# Mutating a minibinder against a TerD domain-containing protein

The target is a TerD domain-containing protein.

Target sequence: MELNLSKDTLMLDLTKVSPSLTRLRGALNWELHPMASKGHEFDLDIFMFLTSNGSIQGDMKNVCFFNNKDCYNGAVVLPRDNRNGADTAGQDDEEIFVEIGKIPAHIDKVEHFVFLHDAVTRQQDLSMISGGSFKLYDQDNKLLAEYKLQQFVNHTALHVGTLQRTADGWGFQPMGESAAANPNQVLQAFA

Starting binder: SEEELESRPLTDREQYLAMRVTLLRARAKRLLAAVEDERAKERLREHIETLNRFERRRRAPEEVLDRIKRELDRMSADYVRRARAAGIPPQ

Every structure and effect described here comes from computational prediction, not from measurement.

## Glutamate 6 to aspartate, leucine 23 to phenylalanine

Could these mutations, in binder helices 1 and 2, boost binding?

Prediction: No, they likely reduce it. Binder Leu23 nestles against target Ile56, Gly58, Asp59, Met60, Leu187 and Ala191, whereas Glu6 has no stable partner. The mutant cannot be placed reliably, perhaps because a rigid ring fits leucine's niche poorly. The starting design remains the current lead.

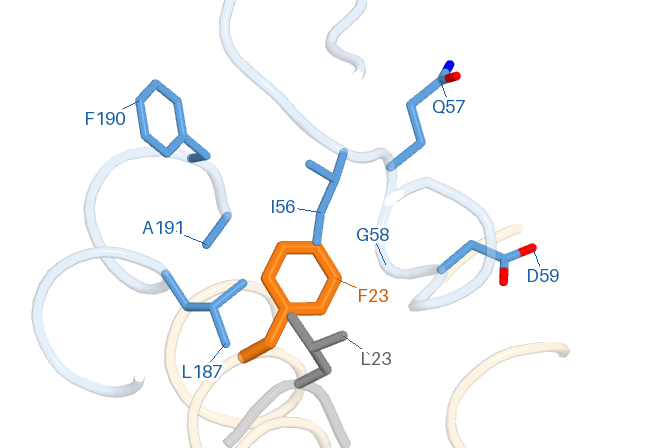
Leucine 23 to phenylalanine, with the old side chain gray, the new one orange and target residues, including Ile56, Leu187 and Ala191, blue. Throughout, dashed lines are the polar contacts of just the one model drawn; the description keeps to bonds found in a majority of the models.

## Leucine 51 to phenylalanine, methionine 75 to isoleucine

Are these hydrophobic swaps in binder helices 3 and 4 worth making?

Prediction: Probably, yes. A gain in binding is expected. Neither position engages the target, before or after, so the effect may come through the binder's own packing. Binder Met19 trades target Phe65 for Asn184, binder Ala26 gains target Ala191, and binder Gln15 leaves target Phe66. Both mutations carry forward.

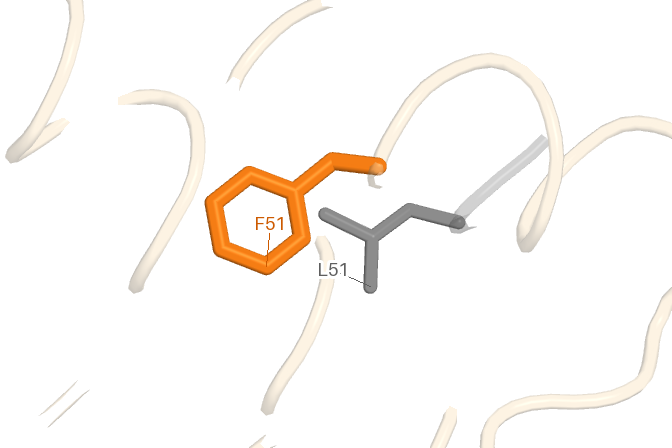
Leucine 51 to phenylalanine, with no target residue close enough to draw.

## Proline 61 to serine, serine 76 to glutamate

Which way does binding move with these mutations in a binder loop and helix 4?

Prediction: Upward; modelled binding improves. Contacts do not explain this, since neither site has a steady one in either design. Serine may relax the loop, and glutamate generally suits a helix better than serine does. This mutant becomes the current lead.

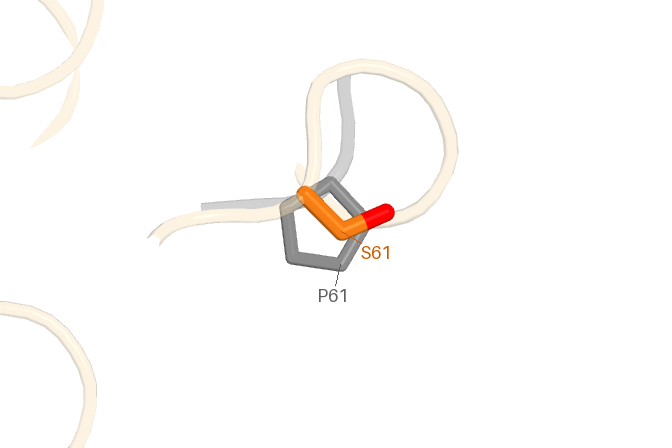
Proline 61 to serine, with no target residue within drawing range.

## Alanine 18 to isoleucine, leucine 23 to glycine

Could this pair in binder helix 2 strengthen binding?

Prediction: No, it likely weakens binding greatly. In the current lead, Ala18 only grazes target Asn184, while Leu23 lies among target Ile56, Met60, Leu187 and their neighbours. The mutant has no dependable pose. Glycine removes that hydrophobic side chain and may loosen the helix, and isoleucine could add crowding.

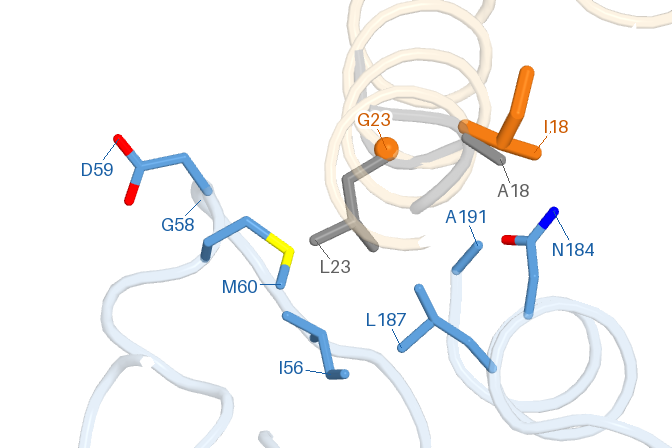
Leucine 23 to glycine and alanine 18 to isoleucine, laid onto the earlier pose beside target Ile56, Met60, Asn184 and Leu187.

## Alanine 18 to glutamine, methionine 19 to phenylalanine

Is it worth enlarging these neighbours in binder helix 2?

Prediction: Probably not; binding is expected to fall sharply. Phe19 keeps methionine's target partners, Phe47, Met60, Asn184 and Leu187, and adds Phe65 and Pro183. Gln18 loses alanine's faint touch on target Asn184. Elsewhere, binder Asp12 and Arg20 gain contacts while Gln15 and Ala26 lose theirs. The added bulk may shift how the helix sits: touching more residues need not mean fitting better.

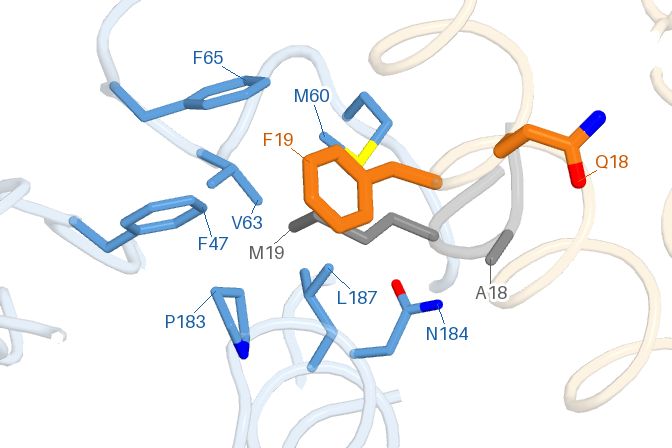
Methionine 19 to phenylalanine and alanine 18 to glutamine, near target Phe47, Met60, Phe65 and Asn184.

## Arginine 20 to valine, threonine 22 to lysine

In which direction do these helix 2 mutations send binding?

Prediction: Steeply downward, by the computed result. Binder Thr22 hydrogen-bonds to target Asn184 and rests against Leu187 and Gln188; binder Arg20 merely brushes target Met60. No reliable complex emerges for the mutant. Lysine is probably too long to reproduce threonine's close-range bond, and valine is a poorer helix former than arginine.

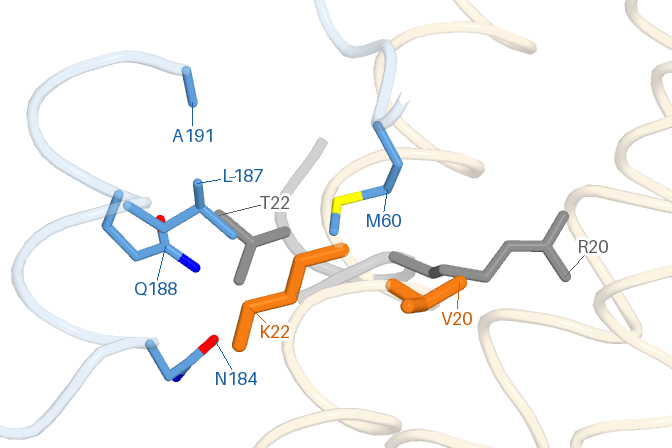
Threonine 22 to lysine and arginine 20 to valine, near target Met60, Asn184, Leu187 and Gln188.

## Arginine 20 to leucine, glutamate 55 to aspartate

Could these mutations in binder helices 2 and 3 raise affinity?

Prediction: No, they likely lower it. Leu20 meets target Met60 more fully than arginine does, and binder Pro9 and Tyr16 pick up target Asp118 and Asn67, respectively. The shorter Asp55 gives up a marginal contact with target Gln188. These shifts do not readily explain the decline.

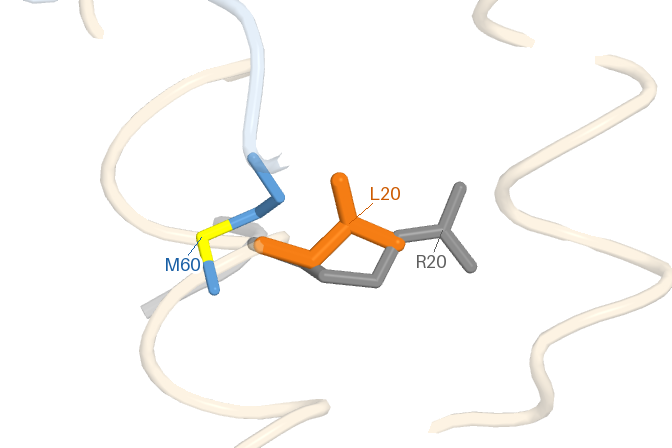
Arginine 20 to leucine, beside target Met60.

## Arginine 20 to alanine, alanine 26 to leucine

Is it worth moving bulk along binder helix 2 this way?

Prediction: Probably not; a large loss of binding is expected. The small Ala26 sits against target Ala191, where leucine may lack room. Alanine at 20 also removes the side chain that skims target Met60. The mutant's placement is uncertain, so neither explanation can be checked.

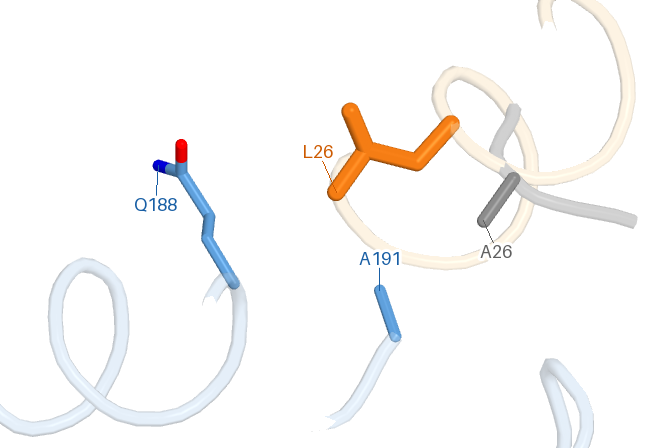
Alanine 26 to leucine, beside target Gln188 and Ala191.

## Proline 9 to threonine, lysine 69 to arginine

Which way, if any, does binding shift with these mutations in a binder loop and helix 4?

Prediction: Neither way; computed binding stays about level. Pro9 lightly touches target Val120 and Thr121, as Lys69 does target Asp59. Neither replacement holds a contact, though binder Arg8 gains packing and a hydrogen bond with target His117. These peripheral sites appear to tolerate the swaps, but the current lead is kept.

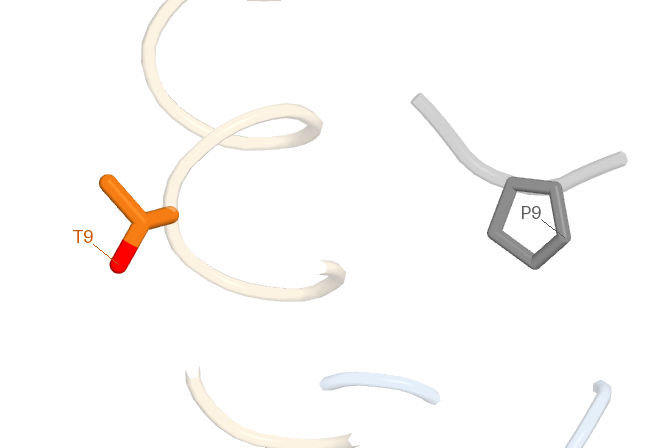
Proline 9 to threonine, with the old binder laid onto the new pose and no target residue near enough to draw.

## Methionine 19 to phenylalanine, leucine 23 to isoleucine

Could different hydrophobic side chains on binder helix 2 boost binding?

Prediction: No, they likely cut it severely. Met19 and Leu23 share target Met60 and Leu187, with the former also reaching Phe47 and the latter Ile56. The mutant finds no convincing pose. Both replacements remain nonpolar, which suggests that this patch selects for shape as well as hydrophobicity.

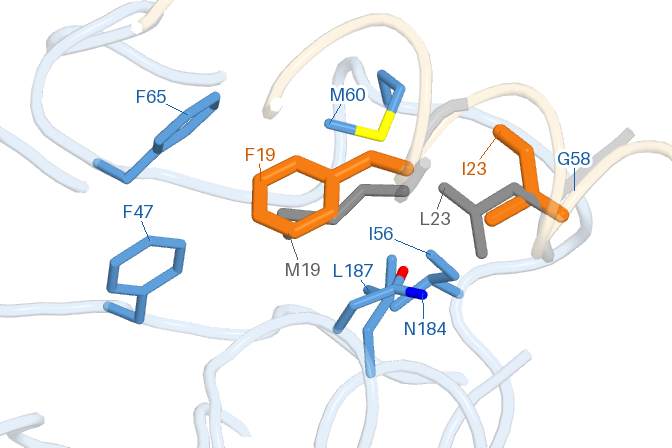
Methionine 19 to phenylalanine and leucine 23 to isoleucine, near target Phe47, Ile56, Met60 and Leu187.

## Glutamine 15 to tyrosine, alanine 18 to leucine

Are these larger side chains on binder helix 2 worth having?

Prediction: Probably not; binding is expected to drop heavily. Gln15 lies against target Pro183, and Ala18 just reaches target Asn184, both at the start of a target helix. Two bulkier residues may hold the helices apart, although the mutant's pose is too uncertain to show this.

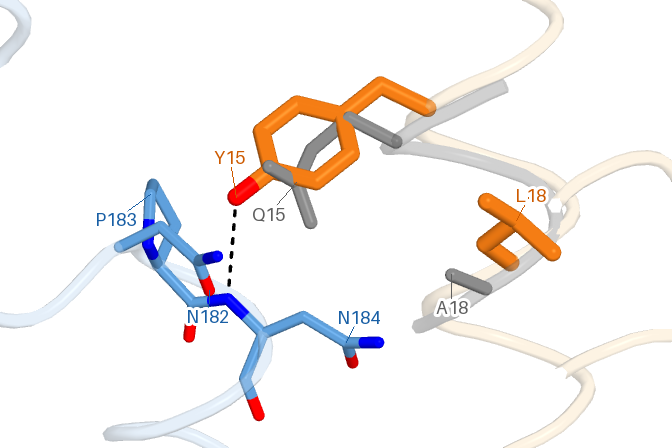
Glutamine 15 to tyrosine and alanine 18 to leucine, near target Asn182, Pro183 and Asn184.

## Proline 9 to lysine, aspartate 12 to alanine

Where does binding go with these mutations around the start of binder helix 2?

Prediction: Far downward, as modelled. Lys9 loses proline's light touch on target Val120 and Thr121, while Ala12 still meets target Phe66, as aspartate does. Contacts explain little here. Aspartate may stabilize the helix's first turn, or the more positive charge may be unfavorable.

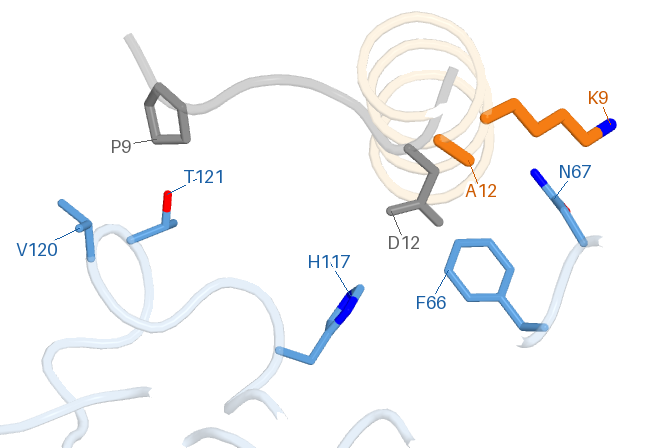
Aspartate 12 to alanine and proline 9 to lysine, near target Phe66, Asn67, Val120 and Thr121.

## Methionine 19 to arginine, glutamate 55 to leucine

Could this pair in binder helices 2 and 3 tighten binding?

Prediction: No, binding likely becomes much weaker. Arginine brings a charge to the spot where Met19 meets target Phe47, Met60 and Leu187, and burying it there is probably costly. Leucine replaces a glutamate that only skirts target Gln188. No trustworthy bound arrangement results.

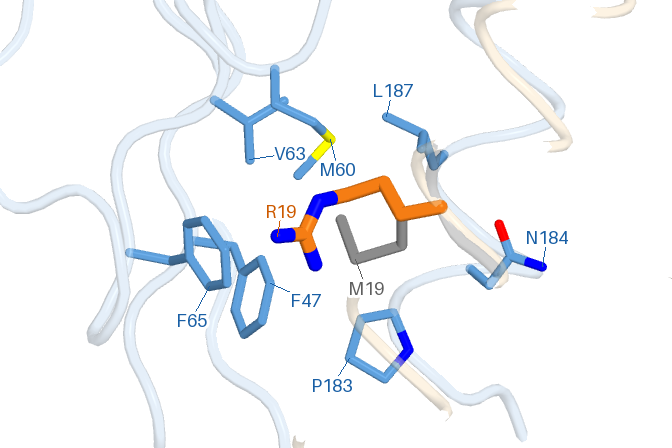
Methionine 19 to arginine, laid onto the earlier pose among target Phe47, Met60, Phe65 and Leu187.

## Tyrosine 16 to arginine, methionine 19 to arginine

Is it worth putting two more arginines on binder helix 2?

Prediction: Probably not; binding is expected to fall. The binder adopts a different pose. Tyr16 lies on target Met60 and Phe65, but Arg16 moves to Gly58 and Asp59. Arg19 hydrogen-bonds to the backbone of target Gly58 and keeps Met60, leaving Phe47, Asn184 and Leu187. The new polar contacts apparently cannot repay the lost hydrophobic packing.

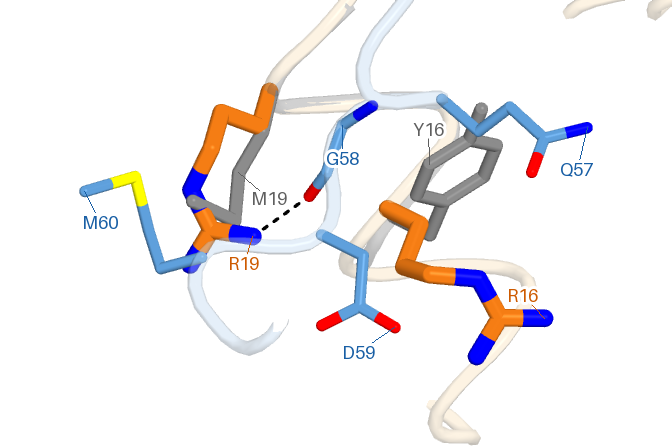
Tyrosine 16 and methionine 19 to arginine, with the old binder laid onto the new pose near target Gly58, Asp59 and Met60.

## Alanine 18 to arginine, glutamate 55 to serine

How does binding respond to these mutations in binder helices 2 and 3?

Prediction: Modelled binding deteriorates greatly. Arg18 grazes target Asn184 just as alanine does, and Ser55 loses glutamate's slight contact with target Gln188. Such small differences leave the drop unexplained, though every mutant that enlarges Ala18 has fared much worse than the current lead.

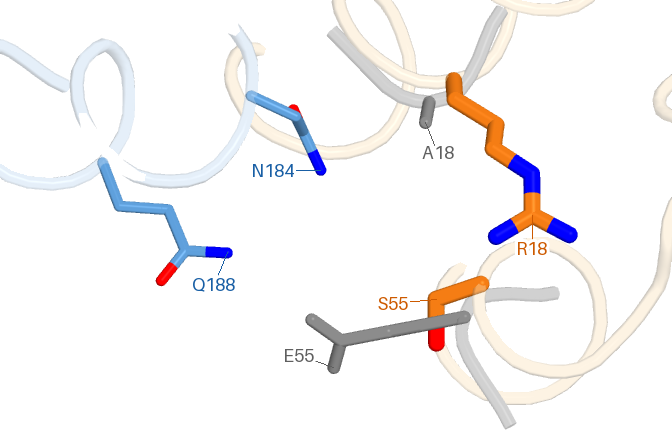
Alanine 18 to arginine and glutamate 55 to serine, near target Asn184 and Gln188.

## Alanine 28 to valine, serine 61 to threonine

Could these modest enlargements, in binder helix 2 and a loop, boost binding?

Prediction: No, they likely reduce it sharply. Neither original residue has a lasting target contact, and the mutant cannot be positioned with confidence, so the interface offers no explanation. Both replacements branch close to the backbone and might strain the binder's fold.

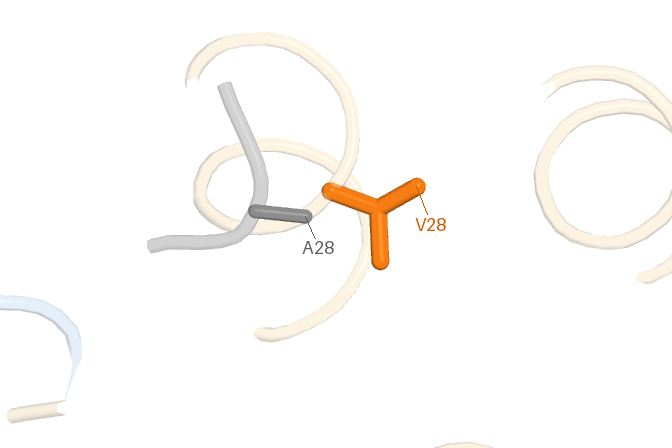
Alanine 28 to valine, with no target residue close enough to appear.

## Glutamine 15 to leucine, aspartate 78 to glutamate

Are these mutations in binder helices 2 and 4 worthwhile?

Prediction: Probably, yes. Stronger binding is expected. Leu15 keeps glutamine's contact with target Pro183 and adds Asn184; a nonpolar side chain plausibly suits the proline ring. Position 78 holds no target contact in either form, but glutamate may steady its helix, so the credit cannot be assigned. Both mutations join the current lead.

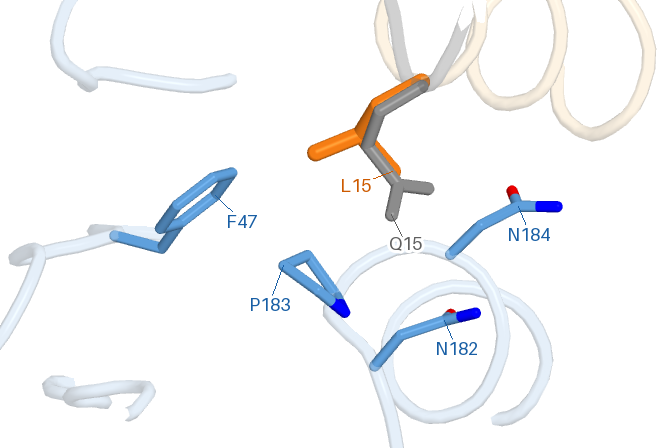
Glutamine 15 to leucine, near target Phe47, Asn182, Pro183 and Asn184.

## Methionine 19 to leucine, arginine 30 to tyrosine

Which direction does binding take with this pair in binder helix 2?

Prediction: Downward; computed binding is much poorer. Flexible Met19 fits among target Phe47, Met60, Asn184 and Leu187, while binder Arg30 hydrogen-bonds to the backbone of target Ala191. The mutant lacks a reliable pose. Branched leucine may not match methionine's reach, and tyrosine may forfeit the bond.

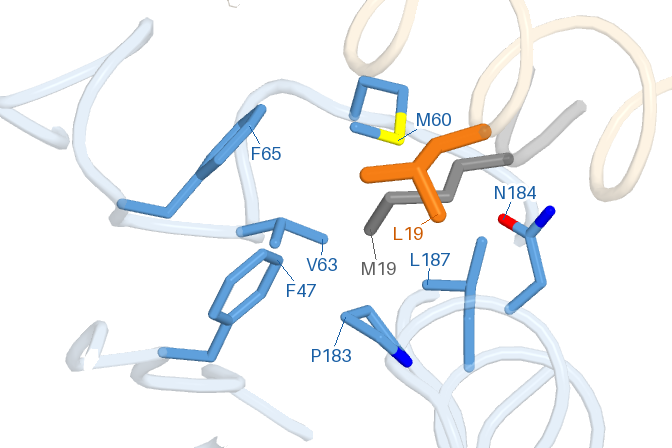
Methionine 19 to leucine, among target Phe47, Met60, Asn184 and Leu187.

## What this target wants from a binder

The best design is predicted to bind far better than the start. It carries glutamine 15 to leucine, leucine 51 to phenylalanine, proline 61 to serine, methionine 75 to isoleucine, serine 76 to glutamate and aspartate 78 to glutamate.

Final binder: SEEELESRPLTDRELYLAMRVTLLRARAKRLLAAVEDERAKERLREHIETFNRFERRRRASEEVLDRIKRELDRIEAEYVRRARAAGIPPQ

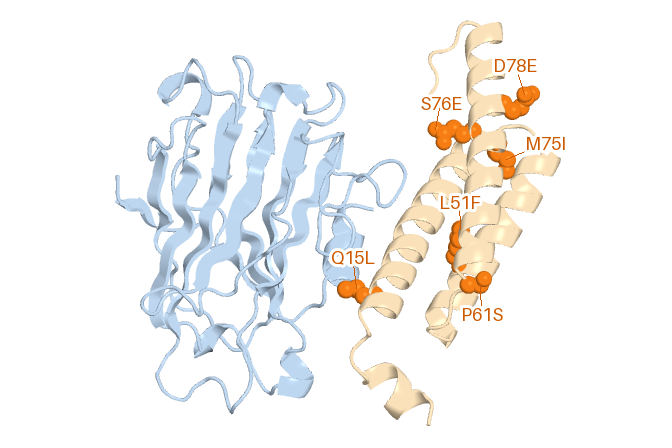
The final complex, with the target pale blue, the binder pale orange and side chains that differ from the start as orange spheres.

The predictions favor an interface carried by binder helix 2. At its centre, flexible Met19 and aliphatic Leu23 cover the hydrophobic patch of target Phe47, Ile56, Met60 and Leu187. Beside them, the short, polar Thr22 hydrogen-bonds to target Asn184, and nonpolar Leu15 rests on target Pro183 and Asn184. Binder Tyr16 and Arg20 flank target Met60. At one end, binder Pro9 and Asp12 meet target Val120 and Phe66, respectively; at the other, small Ala26 sits against target Ala191 while the long Arg30 bonds to its backbone.

The predictions disfavor charge or a different shape at binder position 19, replacing Leu23 or Thr22, and extra bulk at 18 or 26. Because the mutations come in pairs, each of these preferences is an inference. The favored designs leave the central residues intact, and most of their mutations lie outside the interface, where they may help the binder present that helix.